Q: What is the target, and where does the binder sit?

A: It is a DUF2188 domain-containing protein from an unclassified Devosia, possibly just one domain. The site is mostly helical, bordered by loops and a little strand. All structures and binding outcomes here are computed, not measured.

Q: The target sequence is MTIYRLIPSAPPEDAGWQLALNHGEVVVRAHSTGEARAVAALEEASIRAHGVPPTTTQVVASAFRNEKLYTVKQDDSGAFDDAGPVRVLRGEFLFPVGYEGLKID

The starting binder, a 66-residue minibinder, is SLEDMTIEELFDKLMELADKLDNEDLKEYIKSPEALSKRVGNDEVAKAILIMFVEHLEEDIEEQNN

The two are predicted to dock like this:
Amino acid sequence: MTIYRLIPSAPPEDAGWQLALNHGEVVVRAHSTGEARAVAALEEASIRAHGVPPTTTQVVASAFRNEKLYTVKQDDSGAFDDAGPVRVLRGEFLFPVGYEGLKID
Amino acid sequence: SLEDMTIEELFDKLMELADKLDNEDLKEYIKSPEALSKRVGNDEVAKAILIMFVEHLEEDIEEQNN
Repeated sequence: MTIYRLIPSAPPEDAGWQLALNHGEVVVRAHSTGEARAVAALEEASIRAHGVPPTTTQVVASAFRNEKLYTVKQDDSGAFDDAGPVRVLRGEFLFPVGYEGLKID
Repeated sequence: SLEDMTIEELFDKLMELADKLDNEDLKEYIKSPEALSKRVGNDEVAKAILIMFVEHLEEDIEEQNN
């Protein structure tokens, strides 16, 4: 398995960040770059489900799936164990908690 | 069209892609359509997740095949 870093690569002022959440850098153990993006997006949806349930629009529009917003790079540092299950290894998923009247769609 | 497929058909397709990649860990990560639906809160979101995995893995397989 391979260690991937998902890195927000668009400038902070990019219009794409109005429609998708920037969670900062996320590290994923996965078999491929596409799998890494999908795993990160699934984890985003799973965490969201503990509060206000996700919509299909939010999944489709996840920043992790958008090459203009997030770049995926192989991590060469050796800081992470490449043996083990597919999962997110590091990440702080950020949501606007407490805004029940403001929907992120 | 992936949107015309059932959640069960999409799951089976994803399992075929995982087999092509020799990726038993992905099978364990997803487990089943039912487990996925519970994890993300509803069937429609689970279906969207399966479509997403299929699309990304198909792109990766295609890139490997030149």

This is the first working design. What does changing Leu26 to Gln, in its second helix, do to the interaction?

A: It is predicted to loosen it. Both side chains only graze the target's Glu35 and Val86, but the binder's neighboring Asp25 loses contact with Val86. Leucine may help hold this helix in place.

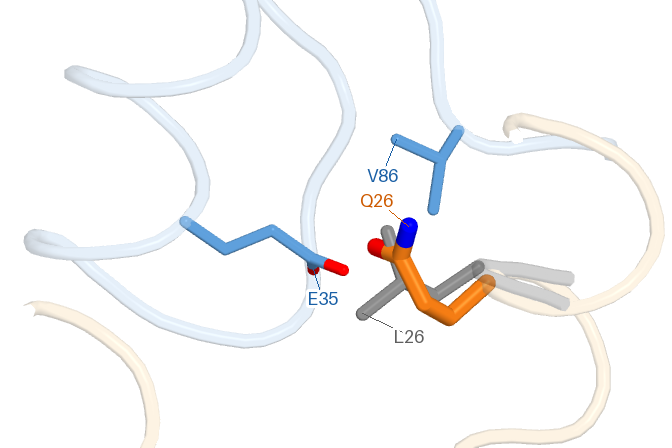
Binder Leu26 to Gln beside Glu35 and Val86, with the old side chain gray, the new one orange and target residues blue. The close-ups each come from a single predicted structure, whose polar contacts are dashed; the description keeps to bonds found in a majority of the models.

Q: Is the binder any worse after Asn42 to His, in a loop?

A: No, it is predicted to bind about the same. A faint touch on the target's Pro54 gives way to packing against Pro53, while binder Val45 leaves target Thr55. The working design stays.

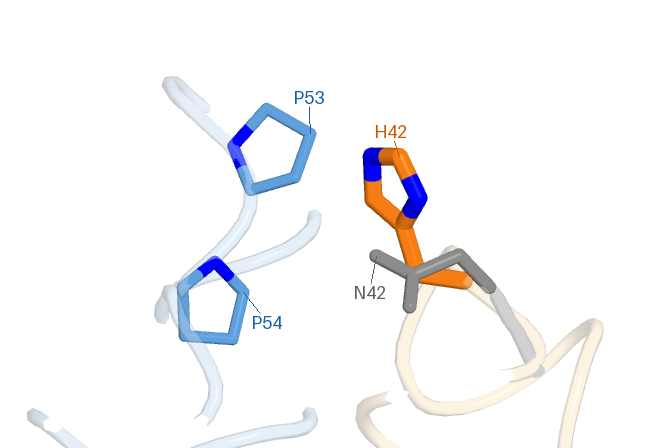
Asn42 to His near target Pro53 and Pro54.

Q: Does Arg39 to Gln, in the third helix, weaken the interaction?

A: No, the modelled interaction is essentially unaffected. Arginine lies against the target's Leu42 and forms a salt bridge with Glu43. Glutamine gives up both and rests on Ser46, so the salt bridge seems dispensable. The replacement is not kept.

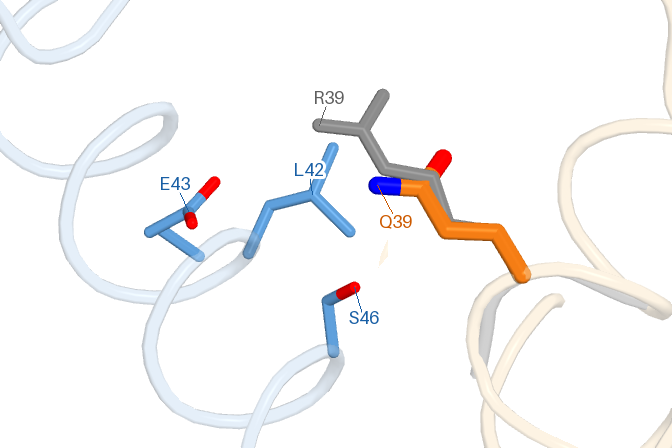
Arg39 to Gln with target Leu42, Glu43 and Ser46.

Q: How does Ile49 to Glu, in the fourth helix, change affinity?

A: It lowers predicted affinity. Isoleucine sits against the target's hydrophobic Leu42 and Val59. Glutamate reaches Ala41 and hydrogen-bonds to the Leu42 backbone but leaves Val59, and the binder's Val45 and Ala48 lose their packing. A charge is probably costly in this greasy patch.

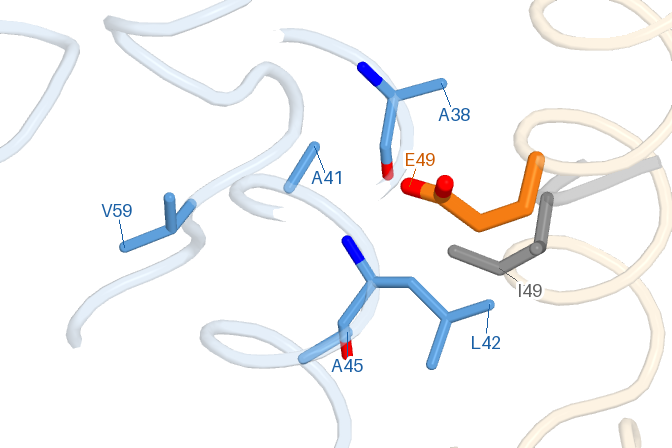
Ile49 to Glu among target Ala41, Leu42 and Val59.

Q: What would you expect from Ile49 to Tyr?

A: Expect much weaker binding. The mutant has no reliable modelled pose, so its contacts cannot be read. The ring may be too large for the space by the target's Leu42 and Val59.

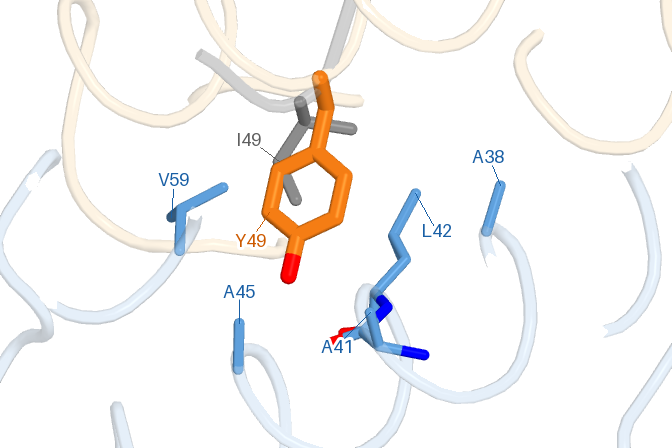
Ile49 to Tyr with target Ala41, Leu42 and Val59.

Q: Does Glu44 to Lys, also in the fourth helix, compromise recognition?

A: No, predicted recognition is about the same. Either residue just brushes the target's Thr56, which suggests that charge matters little here. The working design is unchanged.

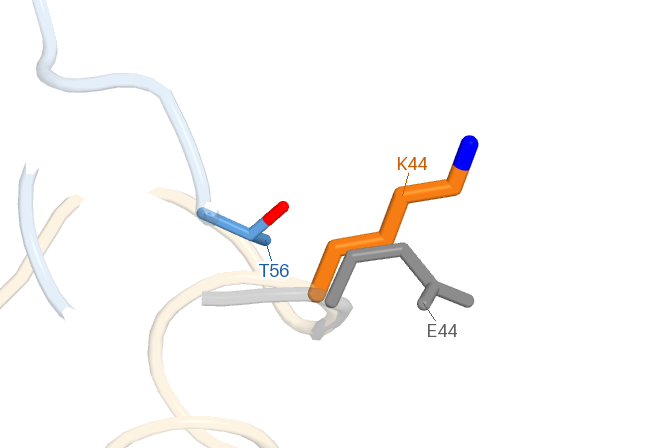
Glu44 to Lys near target Thr56.

Q: Say what Leu26 to Trp does to the interaction.

A: It loosens it greatly in the prediction. Tryptophan presses on the target's Glu35, which leucine only skims, and no longer touches Val86. Its bulk may disturb the binder's own packing.

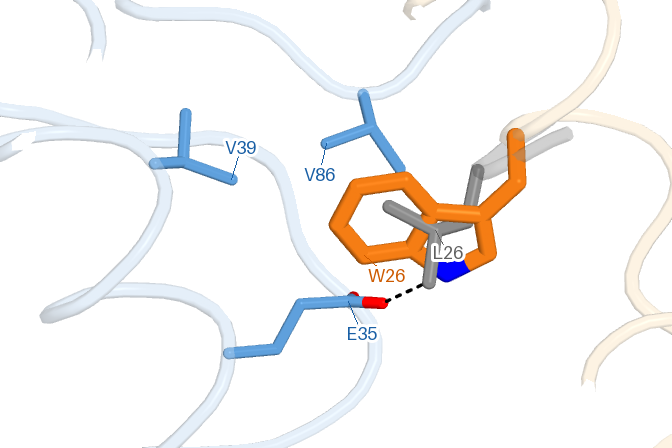
Leu26 to Trp with target Glu35, Val39 and Val86.

Q: Is the binder worse than the working design after Tyr29 to Gln, in the second helix?

A: Yes, it is predicted to bind worse. Tyrosine spans the target's Val39, Leu42, Val86 and Arg87. Glutamine keeps only Val86, adding a hydrogen bond to its backbone, and binder Leu36 comes off target Leu42. The bond apparently cannot make up for the ring's broad coverage.

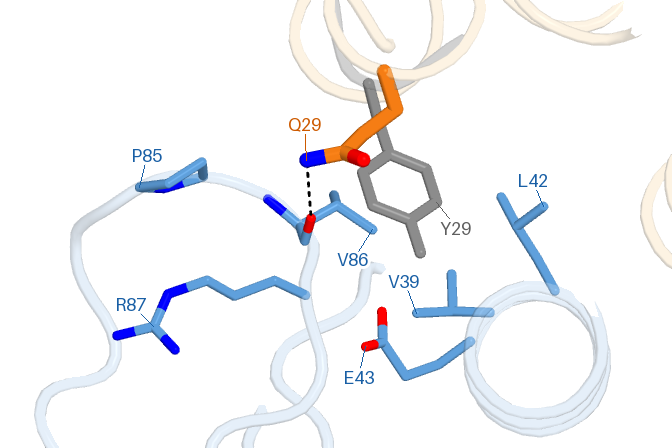
Tyr29 to Gln with target Val39, Leu42, Val86 and Arg87.

Q: Does Asp60 to Arg, in the fourth helix, weaken the interaction?

A: No, the predicted interaction tightens. Aspartate hydrogen-bonds to the target's Ser32, whereas arginine packs against it. Swapping a negative charge for a positive one may suit the nearby target Glu35, though no salt bridge appears. This mutant becomes the working design.

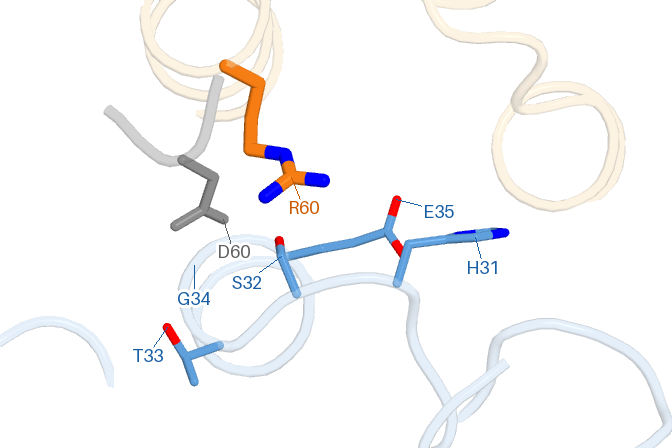
Asp60 to Arg with target His31, Ser32 and Glu35.

Q: With Arg60 in place, how does Leu26 to Val change affinity?

A: It lowers computed affinity sharply. Valine keeps the faint contact with the target's Glu35 but not with Val86, and binder Tyr29 loses target Arg87. A shorter, branched side chain may support this helix poorly.

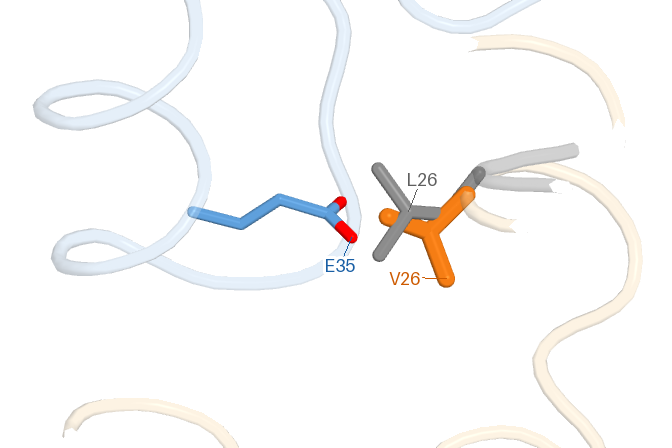
Leu26 to Val beside target Glu35.

Q: What would you expect from Glu16 to Ser, in the first helix?

A: Expect roughly unchanged binding. Neither residue makes lasting contact with the target, and the replacement is not carried forward.

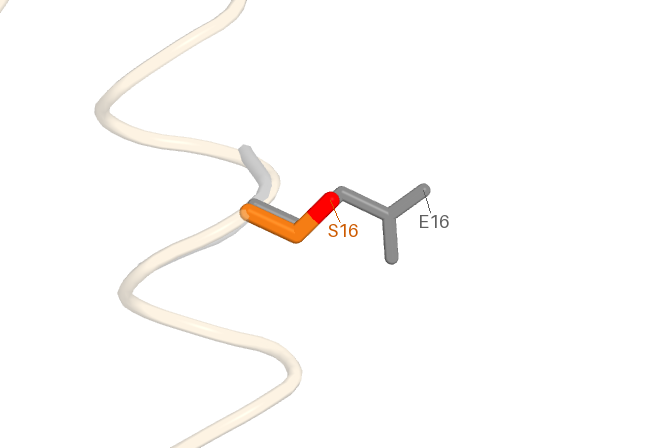
Glu16 to Ser, with no target residue close enough to draw.

Q: Does Leu26 to Ile compromise recognition?

A: Yes, predicted recognition suffers. Isoleucine still grazes the target's Glu35 but misses Val86, although binder Asp25 gains a hydrogen bond to target His31. The contacts explain little. Since even an isomer falls short, leucine's particular shape probably matters, perhaps within the binder's fold.

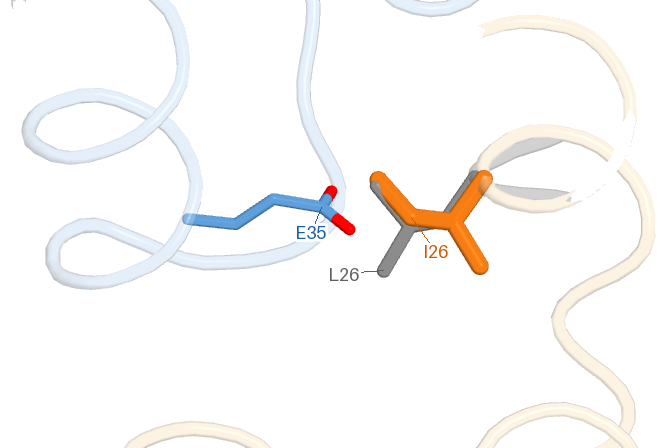
Leu26 to Ile beside target Glu35.

Q: What does Asp25 to Tyr, next door, do to the interaction?

A: It loosens the modelled interaction considerably. Tyrosine keeps aspartate's contacts with the target's Met1, His31 and Val86 and adds Gly84 and Pro85. Farther away, binder Met52 shifts from target Ala41 to Val59. The extra contacts do not explain the loss, though the ring might nudge the binder out of position.

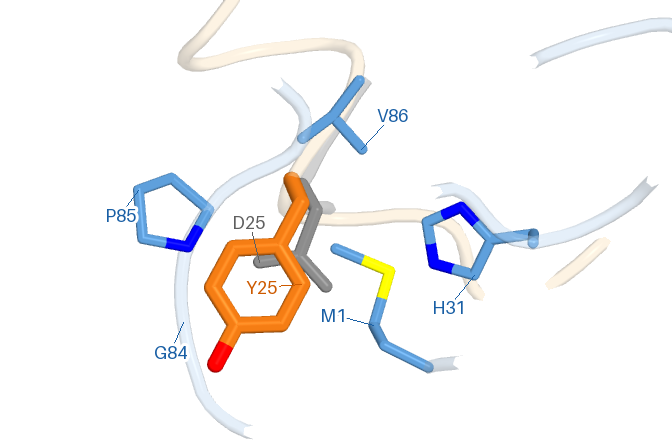
Asp25 to Tyr with target Met1, His31, Gly84, Pro85 and Val86.

Q: Is the binder worse after Val40 to Thr, in the third helix?

A: Yes, it is predicted to bind worse. Valine nestles against the target's Ala45, while threonine only skims Leu42, Ala45 and Ala49. The binder's Ala48 and Phe53 also lose target Thr56 and Leu42, respectively. The shapes are similar, so the hydroxyl likely suits this nonpolar spot poorly.

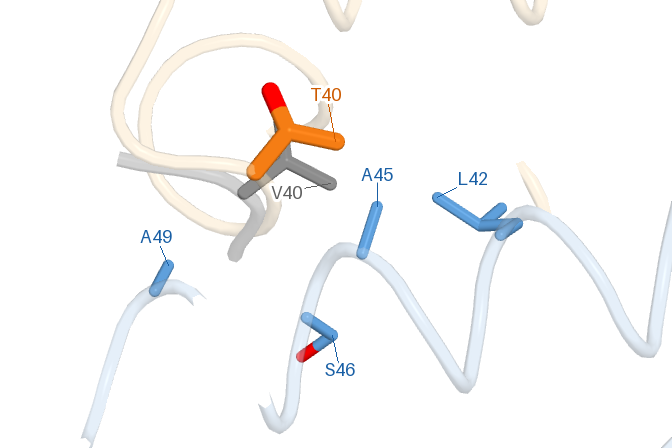
Val40 to Thr with target Leu42, Ala45 and Ala49.

Q: Does Arg39 to Leu weaken the interaction?

A: Yes, the prediction is much weaker. In the current working design, arginine contacts the target's Leu42, pairs with Glu43 and makes a backbone hydrogen bond with Ser46. Leucine merely lies against Ser46. Glutamine also lacks the salt bridge yet is tolerated in the starting design, so the position may need polarity more than charge.

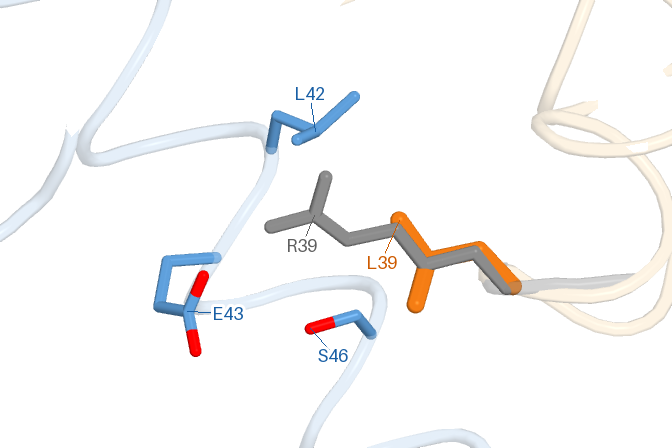
Arg39 to Leu with target Leu42, Glu43 and Ser46.

Q: How does Val40 to Lys change affinity?

A: It greatly lowers predicted affinity, and no dependable pose emerges. A long, charged side chain probably cannot fit where valine meets the target's Ala45, consistent with the threonine result.

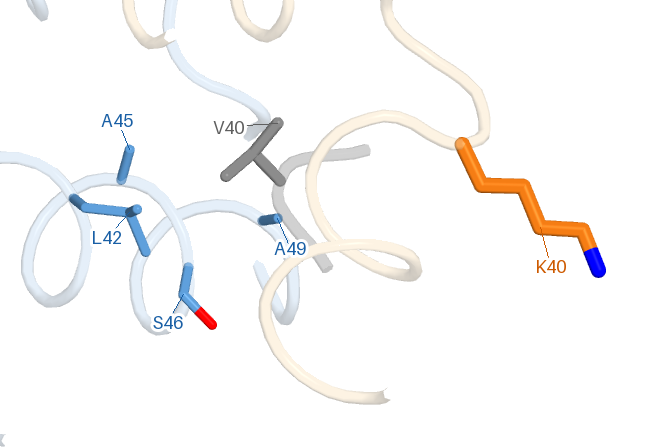
Val40 to Lys, laid onto the earlier design's pose, with target Leu42, Ala45 and Ala49.

Q: What would you expect from His56 to Ala, in the fourth helix?

A: Expect stronger binding. Histidine lies against the target's Gly34 and Glu35 and hydrogen-bonds to Ser32 and the Glu35 backbone. Alanine keeps only Gly34. Binder Phe53 now reaches target Glu35, and binder Met52 trades target Ala38 and Ala41 for Val59. A small side chain may let the helix settle better over the glycine. This replacement is kept.

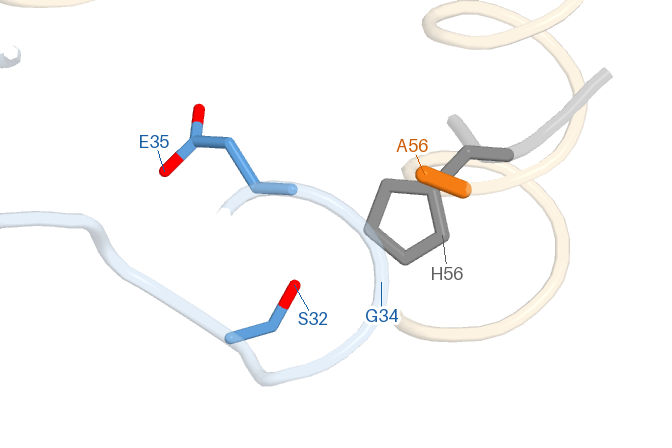
His56 to Ala with target Ser32, Gly34 and Glu35.

Q: Which design is best overall?

A: The one combining Asp60 to Arg with His56 to Ala. It is predicted to bind far better than the start, with a confidently modelled interface.

Its sequence is SLEDMTIEELFDKLMELADKLDNEDLKEYIKSPEALSKRVGNDEVAKAILIMFVEALEERIEEQNN

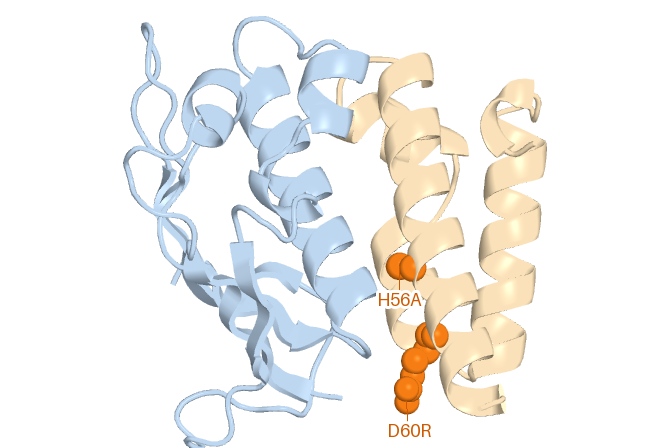
The final complex, with the target pale blue, the binder pale orange and side chains that differ from the start as orange spheres.

Q: What does this target want from a binder?

A: The predictions favor nonpolar cover around the target's Leu42 and Val59. On the binder, that means a broad ring at Tyr29, an aliphatic Ile49 and a compact, nonpolar Val40. Its Leu36, Val45, Met52 and Phe53 complete that surface, and its Asn23 hydrogen-bonds to target His31 and Glu35, though none of these is varied here.

At the edges, they favor a small residue at binder position 56, facing target Gly34, and arginine over aspartate at 60, although Arg60 shows no steady contact in the final model. Binder position 39 appears to need a polar side chain, and 26 does best as leucine despite hardly touching the target. Positions 16, 42 and 44 tolerate the replacements tried.

The predictions argue against large rings at binder positions 25, 26 and 49, and against polar or charged groups at 40 and 49. Added contacts or hydrogen bonds alone are no sign of better predicted binding.